# Nanobody edits against an Hpt domain-containing protein

The target is an Hpt domain-containing protein from a Pseudomonadota bacterium.

Target sequence: MIFNETTHTQARIDFQRFDRMVPLDHEHLRVLKGLEKPGDLVSFLSDLIQTFTRESPLSVRALHDALQAHNSSAAKYAAHQLKGLASNMGAIKLAELSEAIEIEIEDGRLPDPLNTKTVLERYRSEAIDLLVRDWKA

Starting nanobody, numbered sequentially along the chain: QVQLQESGGGLVQPGGSLRLSCAASGSISSGMLLGWYRQAPGKQRELVAAIFENGLAYYADSVKGRFTISRDNAKNTVYLQMNSLKPEDTAVYYCTALNLRLREEYWGQGTQVTVSS

Predicted starting complex, target first:
């Protein structure tokens, strides 16, 4: 089924540009870890990683569902939320892809729902694996 | 460059509420991570709550559901609403501001919260 509209074109996101990016901003994470003073009872960074792990898949699912429904407003909101979660953790590859998706939606271009979900989940999983391996106490 | 001053501490009965405020002198940019730490007598300092530039808030498990952090950028102020207070919440509470880009960390002088019958 082909939509008859002049305001929606296929999104043009260069995934190769993002694939070459490092997944994490280590300077950002070092600053966050610096909030943990020696002897802190609760690891701040570990709790942030847990929050990111729990909440980021919800935003990816919401974005996918909104794109499936051709709901530009909901898709923009979900991309913005994912950008915020990723930025807070220094997951810069995921954050920049999420921003690029938000910008394309603002410009009237909806990316493919399945391809977008696949790439976002890959970058999300990569970030979580590295956060848990290298930054979680 | 940034100085933080806490207020709102005091003595309260168990089950009571207090609202801590932290006023900044100087510019608190919207890019700063704001937070509250506490240190009880004989215990190590712990993070209580933090709030990111986009308004996303983090809470320690021990205060989740009872405490709320918020920020008012127009007033250069961060708040900690503390409800359902318990004796184990007794501590000195410190406001913090962190400029993540410049790696600058600011701490207030602390305000005492005592929860006692």
């Amino acid at each position: 089924m082909i939509f008859n509209e002049t305001t929606h074109t296929q999104a043009r996101i260069d995934f190769q540009r993002f694939d070459r990016m490092v997944p994490l901003d280590h300077e950002h994470l070092r600053v966050l870890k610096g909030l943990e003073k020696p002897g802190d009872l609760v690891s701040f960074l570990s709790d942030l990683i847990q929050t990111f792990t729990r909440e980021s898949p919800l935003s990816v699912r919401a974005l996918h569902d909104a794109l499936q429904a051709h709901n530009s407003s909901a898709a923009k909101y979900a991309a913005h939320q994912l950008k915020g979660l990723a930025s807070n953790m220094g997951a810069i590859k995921l954050a920049e892809l999420s921003e690029a998706i938000e910008i394309e939606i603002e410009d009237g271009r909806l990316p493919d729902p399945l391809n977008t979900k696949t790439v976002l989940e890959r970058y999300r999983s990569e970030a979580i694996d590295l956060l848990v391996r290298d930054w979680k106490a | 460059q940034v100085q933080l001053q806490e207020s709102g501490g005091g003595l309260v009965q168990p089950g009571g509420s207090l609202r801590l405020s932290c006023a900044a002198s100087g510019s608190i940019s919207s890019g700063m991570l704001l937070g509250w730490y506490r240190q009880a007598p004989g215990k190590q300092r712990e993070l209580v709550a933090a709030i990111f530039e986009n308004g996303l808030a983090y809470y320690a498990d021990s205060v989740k559901g009872r405490f709320t952090i918020s920020r008012d950028n127009a007033k250069n102020t961060v708040y900690l609403q503390m409800n359902s207070l318990k004796p184990e919440d007794t501590a000195v509470y410190y406001c913090t501001a962190l400029n993540l880009r410049l790696r600058e960390e600011y701490w207030g002088q602390g305000t005492q919260v005592t929860v006692s019958s």

All structures and effects on binding here are computational predictions, not measurements.

Variant 1. With F52S introduced, predicted affinity for the target falls. In the starting design, F52 in the binder's CDR2 rests against target L48 and N88. Serine is probably too small and polar to replace that ring, though the variant yields no reliable pose to inspect. The starting design remains the current lead.

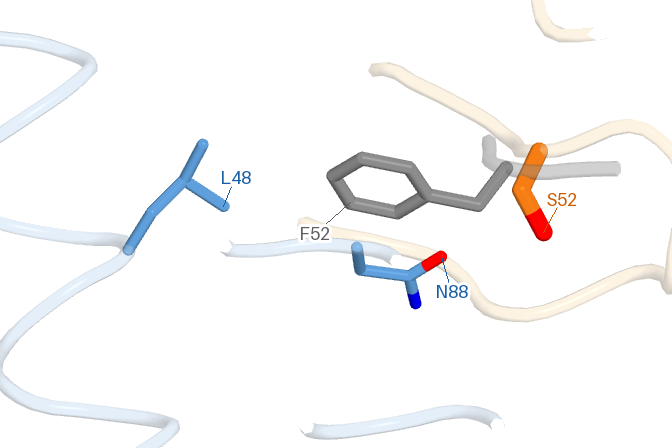
F52S laid onto the earlier design's pose, with the old side chain gray, the new one orange and target L48 and N88 blue. Only one of the repeated predictions is pictured each time, with dashes for its possible hydrogen bonds; only those that persist from model to model count as bonds in the text.

Variant 2. The L33Y/L56M variant is predicted to bind the target worse. In the current lead, L33 in CDR1 touches target F44, and L56 in CDR2 touches target L85. Both hydrophobic contacts could be disturbed, but the variant's placement is uncertain and neither edit can be blamed alone.

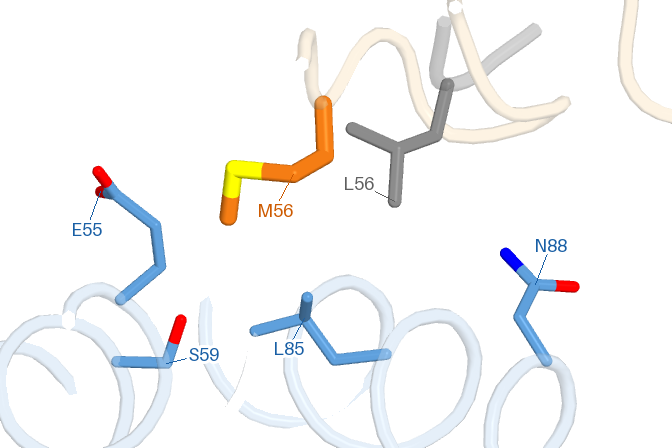
L56M with target E55, S59, L85 and N88.

Variant 3. L102T/R103Y makes modelled binding much stronger. In CDR3, position 102 has no consistent target contact before or after. R103 forms a salt bridge with target E27 and touches V31, whereas Y103 lies against E27, H28 and V31 and hydrogen-bonds to the H28 backbone. The binder also shifts: its E46 reaches target K37 and its N54 bonds to target N88, while its L33 and A50 ease away from target F44 and its R45 leaves the like-charged K37. A ring lying along the target helix plausibly explains the gain, but the edits are not tested separately. This becomes the current lead.

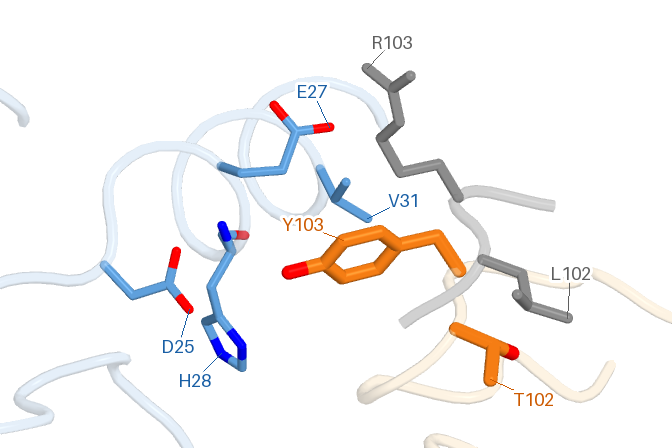
L102T/R103Y with target D25, E27, H28 and V31.

Variant 4. With L33I, the modelled complex seems far more loosely bound. Binder L33 only grazes target L32, L35 and F44, and isoleucine grazes just the latter two. Binder Y37, A50 and Y58 gain contacts, but N54 loses its hydrogen bond to target N88. Branching close to the backbone may alter how the binder sits.

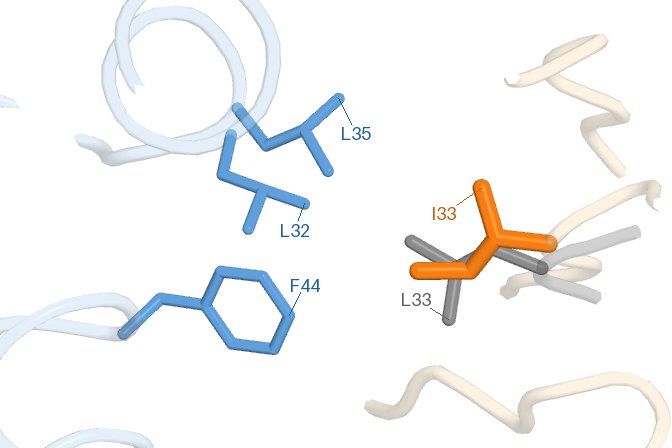
L33I with target L32, L35 and F44.

Variant 5. With L33M, affinity for the target will probably decrease. Methionine settles against target L35 and F44, which leucine merely brushes. Closer hydrophobic contact would ordinarily help, so the contacts do not explain this loss.

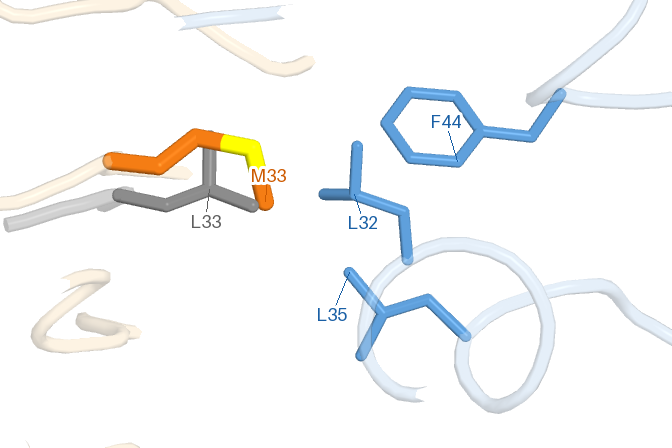
L33M with target L32, L35 and F44.

Variant 6. With F52Q introduced, computed affinity drops sharply. Glutamine replaces the ring that meets target L48 and N88, and no dependable pose emerges. Since serine also fares poorly here, a longer polar side chain seems no substitute for a flat hydrophobic one.

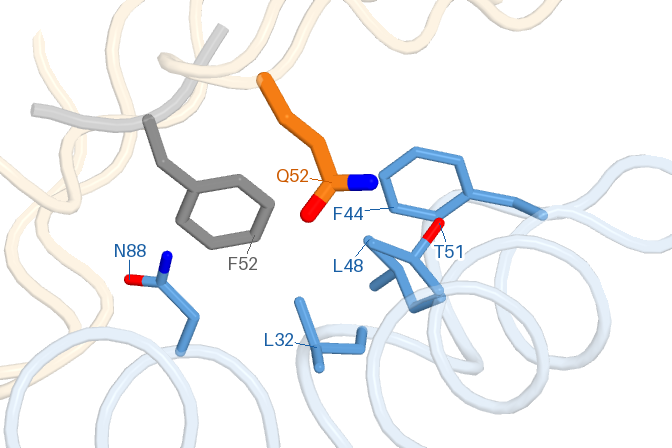
F52Q with target L32, F44, L48, T51 and N88.

Variant 7. The L33Y variant is expected to bind the target far worse. It cannot be placed with confidence, but tyrosine may be too bulky for the space beside target L32, L35 and F44. Together with isoleucine and methionine, it suggests that leucine's shape matters despite its light contact.

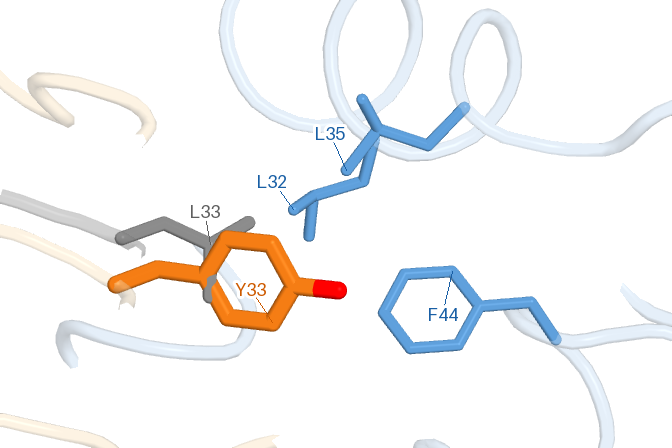
L33Y with target L32, L35 and F44.

Variant 8. L98E makes predicted binding much weaker. L98 in CDR3 sits against target V31 and L35, a hydrophobic stretch of helix. The new pose is uncertain, but burying a carboxylate there would likely cost hydration with no opposite charge to compensate.

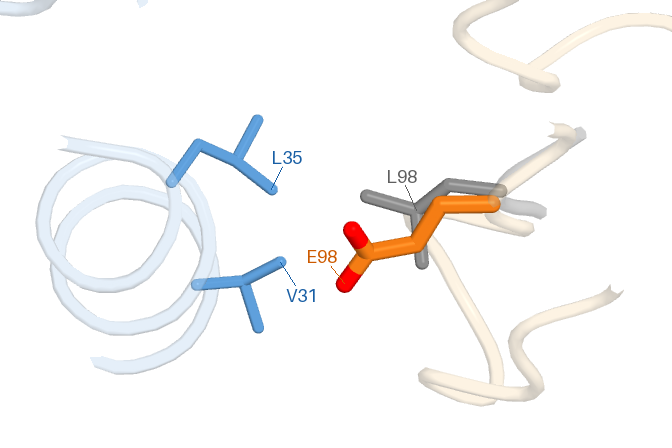
L98E with target V31 and L35.

Variant 9. With Y58W, the modelled complex seems far more tightly bound. Y58 in CDR2 lies against target F44 and D47 and hydrogen-bonds to D40. Tryptophan keeps that packing and bonds to D47 instead. Its broader ring probably covers the helix better while offering an NH to the aspartate. The current lead is now Y58W/L102T/R103Y.

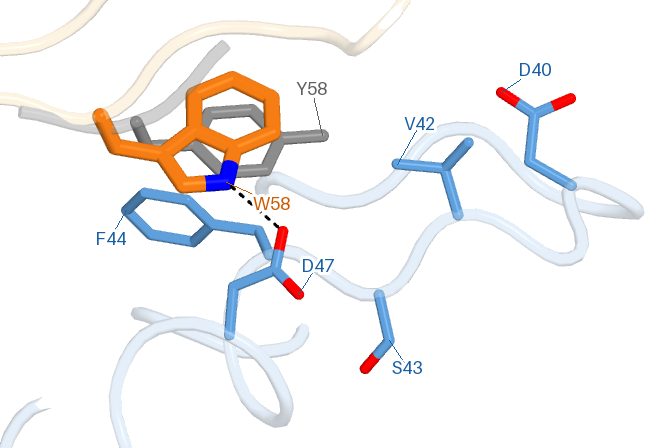
Y58W with target D40, V42, S43, F44 and D47.

Variant 10. With N54Y, affinity is expected to decrease steeply. Position 54 in CDR2 trades its hydrogen bond to target N88 for contact with H80 and G84, and binder L56 picks up target L48. The added packing apparently cannot replace a short, well-placed polar contact.

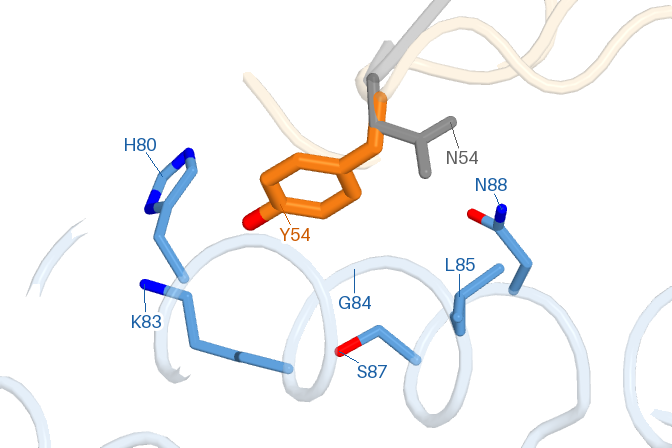
N54Y with target H80, K83, G84, L85, S87 and N88.

Variant 11. With N54D introduced, predicted affinity holds about steady. Aspartate is close to asparagine in shape and keeps the hydrogen bond to target N88, which may be why the charge is tolerated. The current lead retains N54.

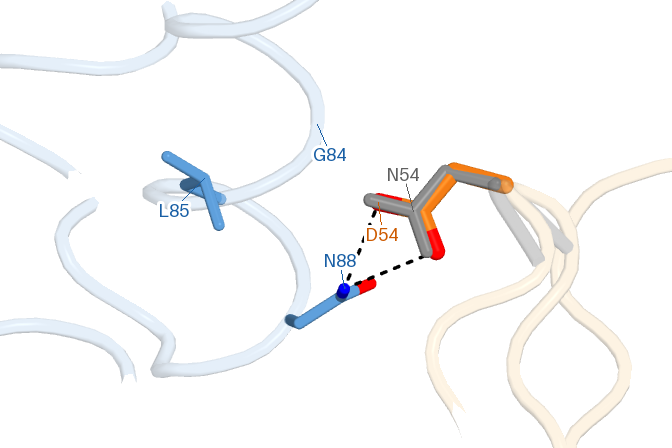
N54D with target G84, L85 and N88.

Variant 12. The A50R/F52W variant is predicted to bind far worse. In CDR2, A50 just reaches target F44, while F52 meets target L48 and N88. Both edits add bulk, and arginine brings charge to a largely hydrophobic patch. Crowding is plausible, but there is no trustworthy pose and the two effects cannot be separated.

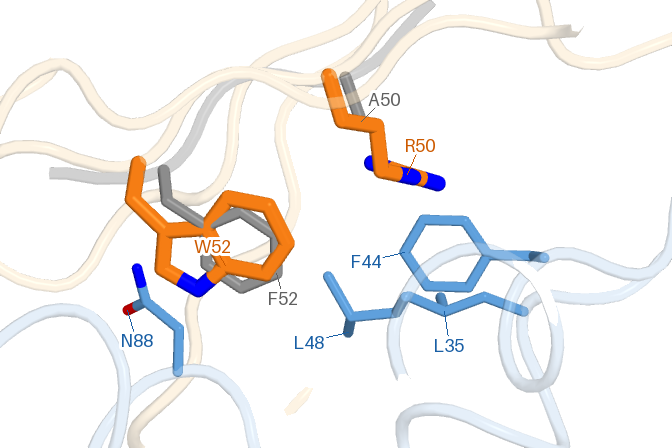
A50R/F52W with target L35, F44, L48 and N88.

Variant 13. W58E makes computed binding much weaker. Glutamate still touches target F44 and D47, adds L48 and hydrogen-bonds to T51. Binder F52 also gains target F44, and binder K64 forms a salt bridge with target D47. However, the broad ring is gone, and its hydrogen bond to D47 gives way to a close pairing of negative charges, which probably outweighs the additions.

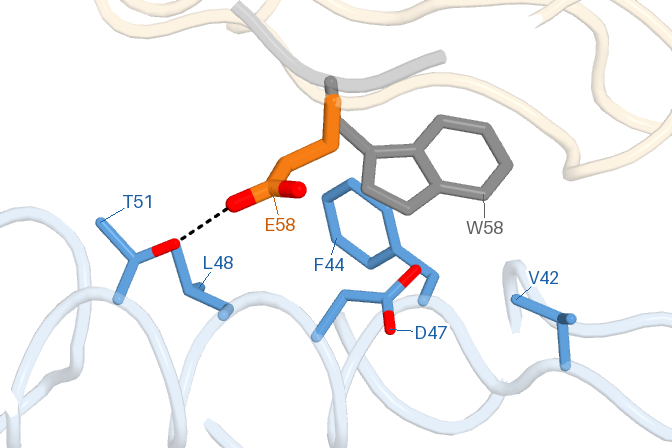
W58E with target V42, F44, D47, L48 and T51.

Variant 14. With E105L, the predicted complex seems more tightly bound. E105 in CDR3 pairs with target K37 in the starting design but only skims target L35 in the current lead. Leucine makes no lasting target contact, while framework Y37 gains a hydrogen bond to the target's L35 backbone. The benefit may be indirect, and that bond is no guarantee, since it also appears with L33I. E105L joins the current lead.

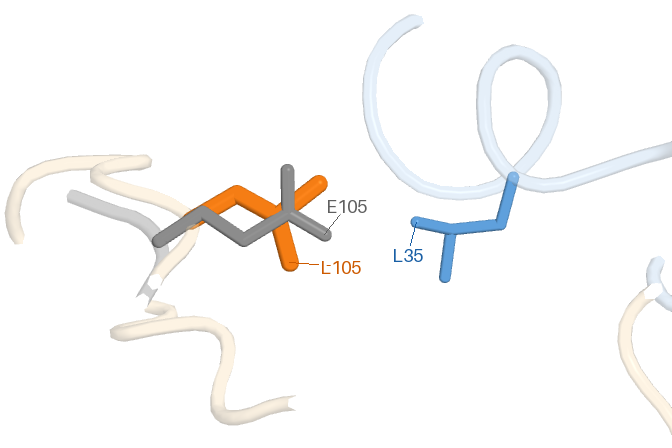
E105L with target L35.

Variant 15. With N54D on this new background, affinity is expected to stay about where it is. The hydrogen bond to target N88 again survives, suggesting that either short polar side chain serves. The edit is not carried forward.

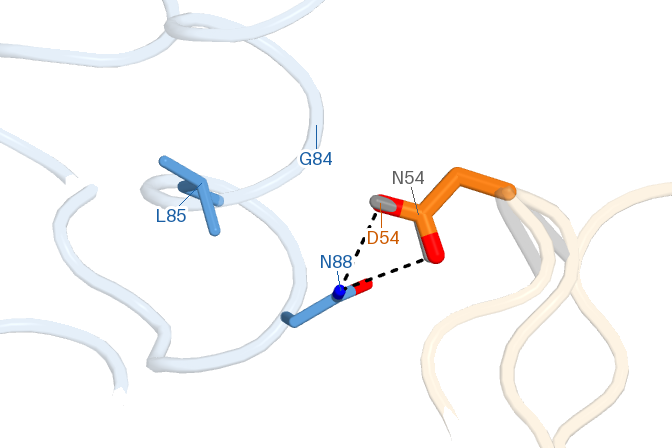
N54D with target G84, L85 and N88.

Variant 16. With L56H/W58I introduced, modelled affinity falls a long way. H56 keeps leucine's contact with target T51 and adds L48. I58 touches target F44 and L48 but gives up both packing and hydrogen bonding with D47. Binder Y37, Q44 and A50 also lose their respective contacts with target L35, K37 and F44. A cost for removing tryptophan would fit the other variants at position 58, though histidine may contribute. The current lead stands.

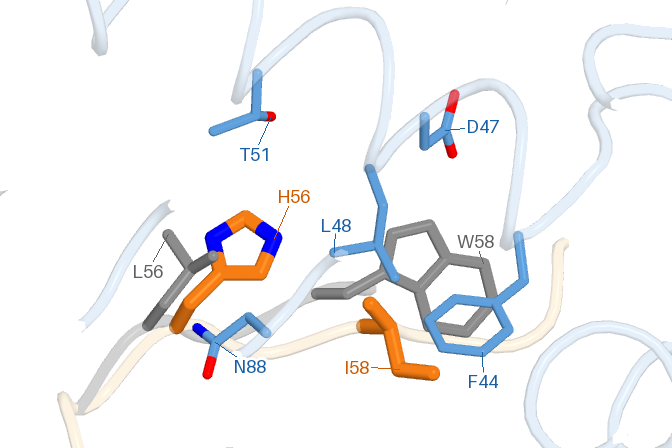
L56H/W58I with target F44, D47, L48, T51 and N88.

The best design overall is variant 14, which carries Y58W/L102T/R103Y/E105L and is predicted to bind far better than the starting nanobody.

Final sequence: QVQLQESGGGLVQPGGSLRLSCAASGSISSGMLLGWYRQAPGKQRELVAAIFENGLAWYADSVKGRFTISRDNAKNTVYLQMNSLKPEDTAVYYCTALNLRTYELYWGQGTQVTVSS

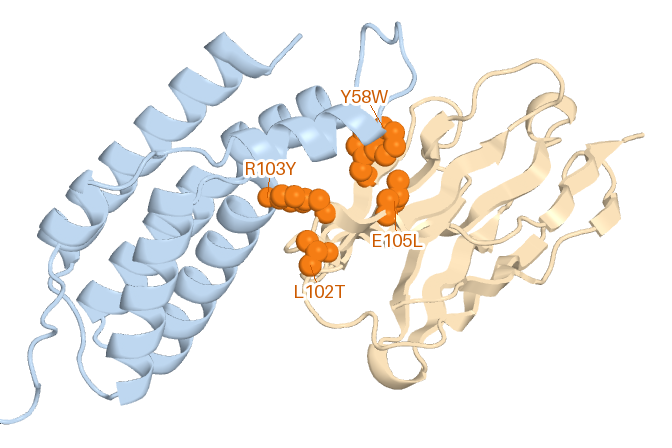
The whole final complex, with the target pale blue, the binder pale orange and side chains that differ from the start as orange spheres.

The predictions favor a binder that covers two helical patches with well-fitted aromatic and aliphatic side chains. Around target F44, D47 and L48, they favor phenylalanine at binder position 52 and tryptophan at 58, supported by L33, L47 and a small A50, with L56 beside target T51. Along target E27 to L35, they favor leucine at binder position 98 and the T102/Y103 pair, whose tyrosine joins L100 against target H28.

At the edges, the preferred design has a short hydrogen-bonding residue at 54, asparagine or aspartate, facing target N88, and leucine rather than glutamate at 105. Its framework contributes too, with Y37 bonded to the target's L35 backbone and E46 paired with target K37.

The predictions argue against polar replacements at binder position 52, glutamate at 58 or 98, tyrosine at 54, and enlarging 50 and 52 together. They also disfavor every replacement tried for L33, including one that makes closer contact with the target.